User: The target is a GIY-YIG domain-containing protein: MTDTPPAKPWFVYLVRAESGALYCGISDDPQRRFEQHRSGRGARFFHASPARALVYVEACTDKGAALRREIAIKRLKKAAKEALIGALDGPSLD

The starting antibody Fv is: VH: QVQLVQSGAEVKKPGASVKVSCKAFGYTFTIGNIHWVRQAPGQGLEWVGWINPISGDTNYAQKFQGRVTMTRDTSISTAYMELSRLRSDDTAVYYCARELIRGPGLAIWGQGTMVTVSS VL: DIQMTQSPSSVSASVGDRVTIACRASESVRDILNWYQQRPGKAPQLLIYAASVLHSGVPSRFSGSGSGTDFTLTINSLQPEDFATYYCQQLNSFPFTFGGGTKLEIK

This is the structural model for those sequences.
Amino acid sequence: MTDTPPAKPWFVYLVRAESGALYCGISDDPQRRFEQHRSGRGARFFHASPARALVYVEACTDKGAALRREIAIKRLKKAAKEALIGALDGPSLD
Amino acid sequence: QVQLVQSGAEVKKPGASVKVSCKAFGYTFTIGNIHWVRQAPGQGLEWVGWINPISGDTNYAQKFQGRVTMTRDTSISTAYMELSRLRSDDTAVYYCARELIRGPGLAIWGQGTMVTVSS
Amino acid sequence: DIQMTQSPSSVSASVGDRVTIACRASESVRDILNWYQQRPGKAPQLLIYAASVLHSGVPSRFSGSGSGTDFTLTINSLQPEDFATYYCQQLNSFPFTFGGGTKLEIK
């Protein structure tokens, strides 16, 4: 019996549309999925308002964890979703 | 002024355990997984594992499975890594790091904690 | 585990030079590849994520390219502060392995 960890992470992510609306999805490659959305080959959500930017990415241990997290994020009110995006990615202390 | 501040250096004997803390400042602690990465003297970087601060879910590199435990206390914005049954080749600087919000990467690093294991 | 092989292990260069550092993965990591800079005595700092995306605040003289198994970090017009050790890291599969590092030294 081996204790091999899961093969790869899955990600929950937010994409900002040109309208300002936020789309939440999951993927094992969020950058590639965002490019699909931006090119018109992704979710119907973007047919009326094109995808503008990938604004949030959160790594999860597996697809199940990402699905549960997607559900939780979709339940958030707009202000709470905006708070996720507003977190700083600034440099650490020297 | 987003930062991760780690506990101080530790000297341990083989067979002991060490628990390193990593306190977050300047951001909401539950945003972003915390990874632990170590670096033996004169050597490269080695990923130890991660913890999700909301759920407490963890993923550990196989070589540490059974010896490492990662926990957190959200009330004090602190993550912990405990490594047990220490041996001399566990001597290293241990870093905590927070994930990048807009992509996969380790954007914010603690200053590191030297753990020395010697008889 | 995916092995990450960096080359060269060290390079000696002068201010103003252009330096290229290679990273090769033992199997495809798609574009989920990061580059870090570590100055002596300091924690690593993120330079590039997703193979080619420059992290906020990183000078434009740094660039990354590649996909699949072969990746390159390029530093144009070296500055004194660029003399450090550089690491690649894949986040395609657990565990998130690093390359062995490339030490960039002043000539």

Where do they meet?

Reply: Every structure and effect here is a prediction, with no measurements behind it. Numbering runs sequentially along each chain. The heavy chain covers the target strand from Tyr56 to Cys60 and the loop around Asp89. The light chain meets target Ala7 to Pro9 and the acidic pair Asp28 and Asp29. This Fv is the first template, and any better variant replaces it.

User: Does light-chain A50T + F94Q weaken or strengthen binding?

Reply: It greatly weakens predicted binding. In the template, light-chain Ala50 rests against target Gln31, while light-chain Phe94 lies across target Ala7, Lys8, Pro9 and Thr61 and shares a backbone hydrogen bond with Ala7. The variant cannot be placed reliably. Polar glutamine may be a poor substitute for the ring, but either mutation could be responsible.

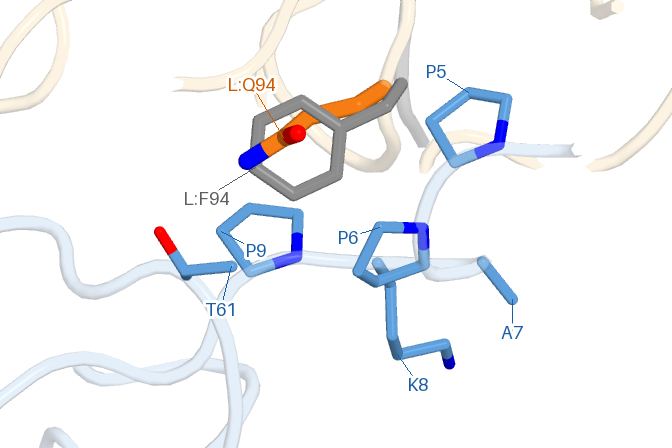
Light-chain F94Q overlaid on the template's pose near target Ala7, Lys8, Pro9 and Thr61, with the old side chain gray, the new one orange and the target blue. Only one of the repeated predictions is pictured each time, with dashes for its possible hydrogen bonds; the text counts only contacts that most of the models share.

User: Does heavy-chain R102A hurt or help?

Reply: It hurts predicted binding badly. Arg102, in CDR-H3, holds target Asp89 through a salt bridge and a hydrogen bond from its own backbone. With alanine, no dependable complex emerges, suggesting that arginine's reach or charge matters here.

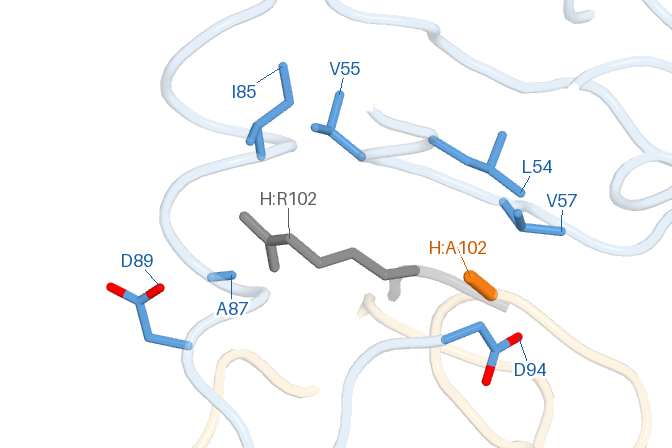
Heavy-chain R102A beside target Val57, Ile85 and Asp89.

User: Up, down or flat: where does binding go with heavy-chain A107G + light-chain I32F?

Reply: Up, in the prediction, and this becomes the template. Light-chain Ile32 only grazes target Asp28, whereas phenylalanine settles against target Phe11 and Asp29. Heavy-chain position 107 gives up a faint contact with target Asp89. The larger ring plausibly fills a gap, though neither mutation is tested alone. Heavy-chain Arg102 also loses its salt bridge, so that bond alone may not explain its value.

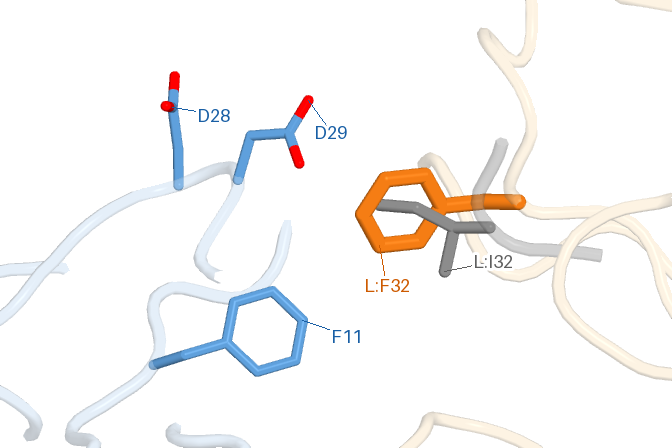
Light-chain I32F with target Phe11, Asp28 and Asp29.

User: What does heavy-chain I54Y do to the strength of the complex?

Reply: It strengthens the modelled complex and joins the template. Both residues at this CDR-H2 position lean on Arg69 in a target helix, so the contacts alone don't explain the gain. A flat aromatic face may suit arginine better than a branched side chain does.

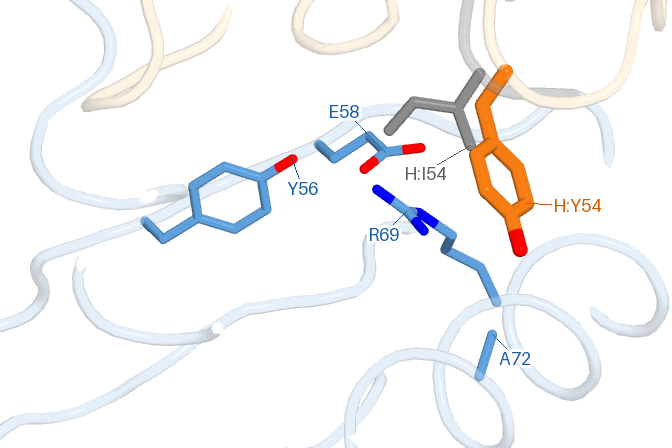
Heavy-chain I54Y near target Arg69 and Ala72.

User: Is binding lost with heavy-chain R102M + G103Y?

Reply: Yes, predicted binding declines steeply. In this template, heavy-chain Arg102 skims target Leu54, Val55, Val57 and Asp89, and heavy-chain Gly103 just reaches target Val57. The variant has no trustworthy placement. Methionine removes a charge, and tyrosine may crowd or stiffen the loop, but their effects can't be separated.

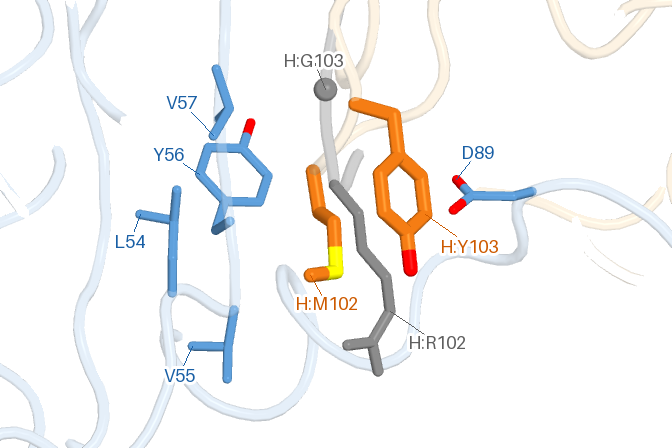
Heavy-chain R102M + G103Y overlaid on the template's pose beside target Leu54 to Val57 and Asp89.

User: Does heavy-chain I101Y + light-chain F94K weaken or strengthen binding?

Reply: It is predicted to weaken it severely. Heavy-chain Ile101 nestles against target Tyr56, Ile85 and Ala87, while its backbone hydrogen-bonds to target Val57 and Asp89. Light-chain Phe94 covers the target loop around Pro9. The variant finds no convincing fit. Tyrosine could be too bulky for the first site, and lysine unwelcome beside target Lys8.

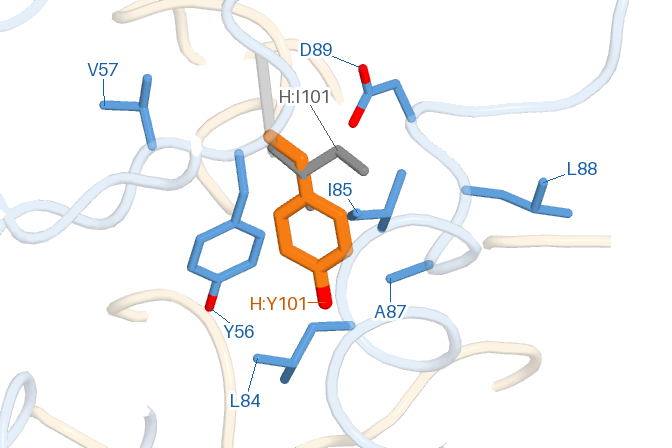
Heavy-chain I101Y overlaid on the template's pose among target Tyr56, Val57, Ile85 and Ala87.

User: Up, down or flat for heavy-chain E99R?

Reply: Computed binding goes far down. Glu99, in CDR-H3, only brushes target Ala59. Arginine reaches target Phe11, but the antibody shifts on the target. The longer, oppositely charged side chain probably disturbs how the loop sits, so a new contact need not be a gain.

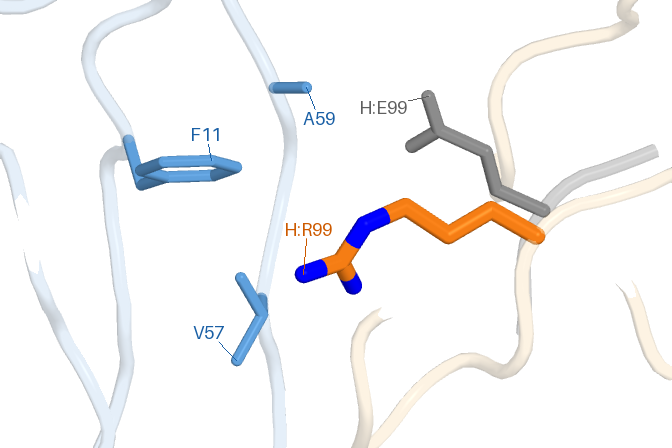
Heavy-chain E99R with target Phe11, Val57 and Ala59.

User: What does heavy-chain W50S + light-chain F94L do to the complex?

Reply: It leaves the modelled complex much weaker. Heavy-chain Trp50 spans target Ala59, Cys60 and Thr61 and hydrogen-bonds to Thr61, which light-chain Phe94 also touches. With both rings gone, the arrangement is uncertain. Serine and leucine probably cover too little of this shared surface, though the cost of each is unknown.

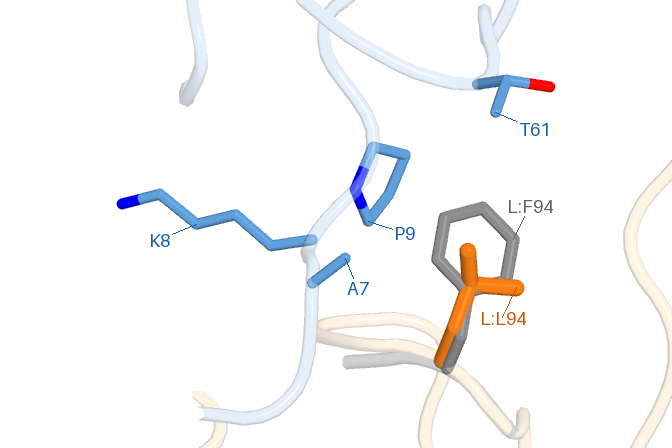
Light-chain F94L overlaid on the template's pose near target Ala7 to Pro9 and Thr61.

User: Is binding lost with heavy-chain N33A + W50F?

Reply: Yes, expected binding falls sharply. Heavy-chain Asn33 hydrogen-bonds to the backbone of target Ala59, and heavy-chain Trp50 to target Thr61. Neither new side chain can make those bonds, and no reliable docking results. Keeping a ring at position 50 is not enough, at least when the asparagine goes too.

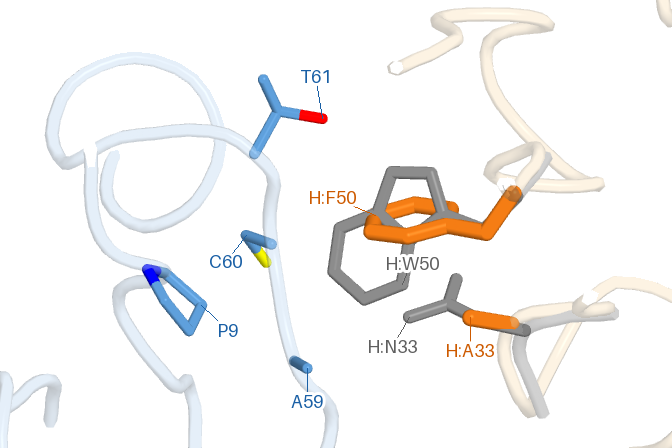
Heavy-chain N33A + W50F overlaid on the template's pose beside target Ala59, Cys60 and Thr61.

User: Does heavy-chain I101L + light-chain F32S weaken or strengthen binding?

Reply: It weakens predicted binding considerably. The template sets heavy-chain Ile101 against target Tyr56 and light-chain Phe32 against target Phe11 and Asp29, but the variant's position is unresolved. Serine removes the ring, while leucine stays hydrophobic but branches differently. Either change might spoil the fit.

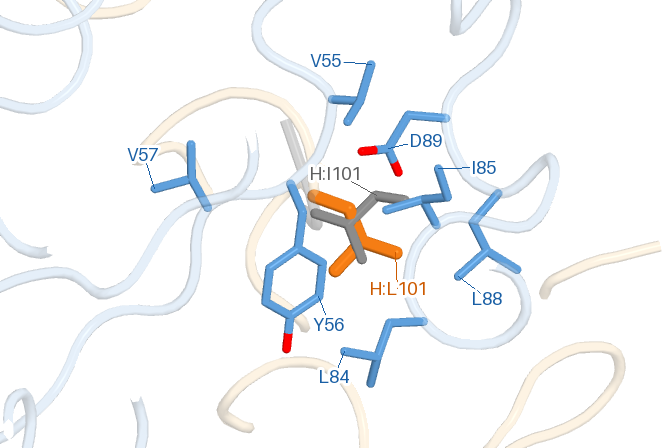
Heavy-chain I101L among target Tyr56, Val57, Ile85 and Asp89.

User: Does heavy-chain E99S + light-chain F94D hurt or help?

Reply: It hurts computed binding greatly. The antibody adopts a different orientation. Heavy-chain position 99 moves from target Ala59 to glancing contacts with Ala83 through Ala87, and light-chain position 94 leaves the target's Pro9 loop to graze Ala79. A small, charged aspartate seems ill suited to replace the ring, although the serine may contribute.

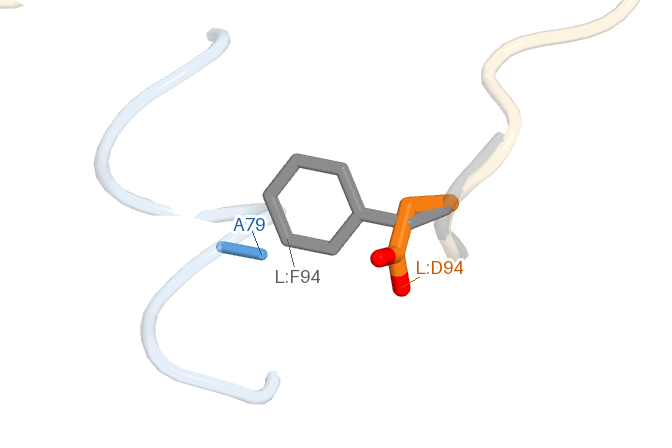
Light-chain F94D near target Ala79, with the template overlaid on the variant's pose.

User: Up, down or flat for light-chain V53K + N92Y?

Reply: Predicted binding goes up, and both mutations enter the template. In CDR-L2, Val53 has no lasting contact, whereas lysine reaches target Gln31. In CDR-L3, Asn92 lightly touches target Lys8 and Pro9, whereas tyrosine lies against Lys8. Light-chain Arg30 also trades a like-charge neighbour, target Lys8, for another, Arg32, and loses its hydrogen bond to the backbone of target Asp28. The longer side chains probably extend the interface, but neither earns the credit alone.

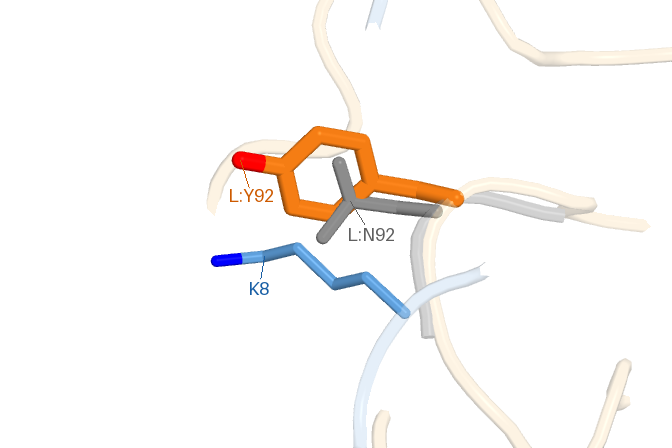
Light-chain N92Y beside target Lys8.

User: What does heavy-chain Y54F + light-chain S93D do to the complex?

Reply: It is predicted to weaken it greatly. Heavy-chain Tyr54 now rests on target Arg69 and Ala72, and light-chain Ser93 sits at the edge of target Ala7 to Pro9. The variant yields no credible arrangement. Losing the hydroxyl or adding a charge beside light-chain Phe94 could be responsible, and the contacts don't say which.

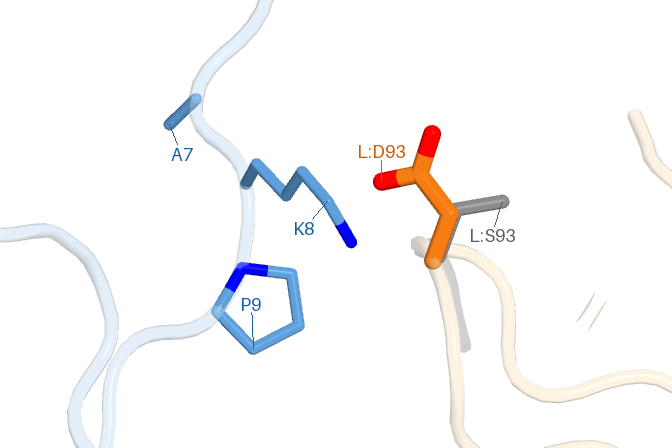
Light-chain S93D with target Ala7, Lys8 and Pro9.

User: Is binding lost with light-chain S56T + S93D?

Reply: Yes, modelled binding drops a long way. Light-chain position 56 loses a faint touch on target Leu93. The antibody docks differently, with its Asp93 forming a salt bridge to target Lys77. Both variants carrying S93D fare poorly, which casts suspicion on the aspartate without isolating it.

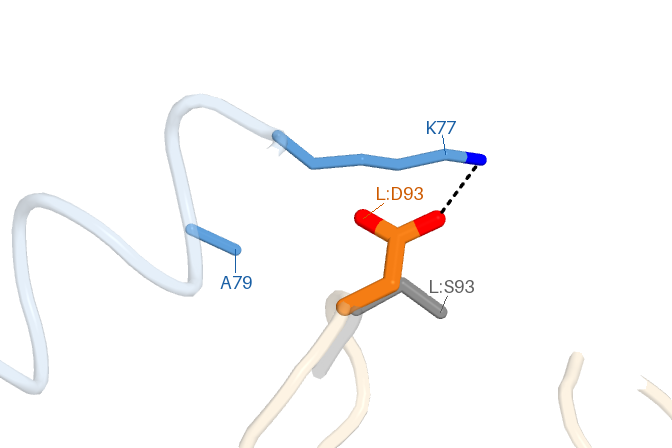
Light-chain S93D near target Lys77 and Ala79, with the template overlaid on the variant's pose.

User: Does heavy-chain I108L + light-chain S93G weaken or strengthen binding?

Reply: Neither. Predicted binding is about steady, and the template stays. Heavy-chain Ile108 sits against target Asp89 and Gly90, contacts that leucine doesn't keep. Light-chain Gly93 still brushes target Ala7 and Lys8. Neither original side chain appears essential, so any trouble with S93D more likely comes from adding aspartate than from losing serine.

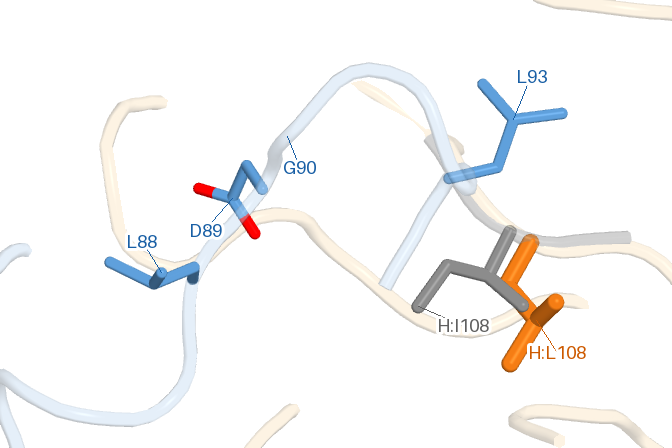
Heavy-chain I108L near target Leu88, Asp89 and Gly90.

User: Which design is best overall?

Reply: The one carrying heavy-chain I54Y + A107G and light-chain I32F + V53K + N92Y. It is predicted to bind far better than the start, with a confidently modelled interface.

Its sequence is: VH: QVQLVQSGAEVKKPGASVKVSCKAFGYTFTIGNIHWVRQAPGQGLEWVGWINPYSGDTNYAQKFQGRVTMTRDTSISTAYMELSRLRSDDTAVYYCARELIRGPGLGIWGQGTMVTVSS VL: DIQMTQSPSSVSASVGDRVTIACRASESVRDFLNWYQQRPGKAPQLLIYAASKLHSGVPSRFSGSGSGTDFTLTINSLQPEDFATYYCQQLYSFPFTFGGGTKLEIK

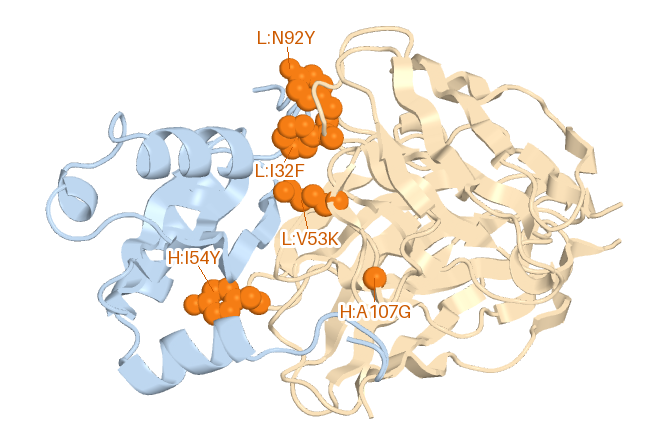
The whole final complex, with the target pale blue, the antibody pale orange and side chains that differ from the start as orange spheres.

User: What does this target want from a binder?

Reply: The predictions favor a close fit along the target strand. Heavy-chain Ile101 supplies a hydrophobic side chain for target Tyr56 and backbone pairing with Val57, while heavy-chain Asn33 and Trp50 offer hydrogen bonds and a broad ring around target Ala59 to Thr61. Target Asp89 takes positive partners, heavy-chain Arg98 and Arg102, both salt-bridged in the final design, though only Arg102 is probed.

They also favor aromatic rings: heavy-chain Tyr54 on target Arg69, and light-chain Phe32, Tyr92 and Phe94 on target Phe11, Lys8 and Pro9, respectively. Of these, only Tyr54 is supported by a lone mutation. A long side chain at light-chain 53 may help by reaching target Gln31.

They argue against alanine at heavy-chain 102 and arginine at heavy-chain 99. On the less certain evidence of paired mutations, they also disfavor reshaping heavy-chain Ile101, shrinking heavy-chain Trp50, replacing the ring of light-chain Phe94 or putting aspartate at light-chain 93.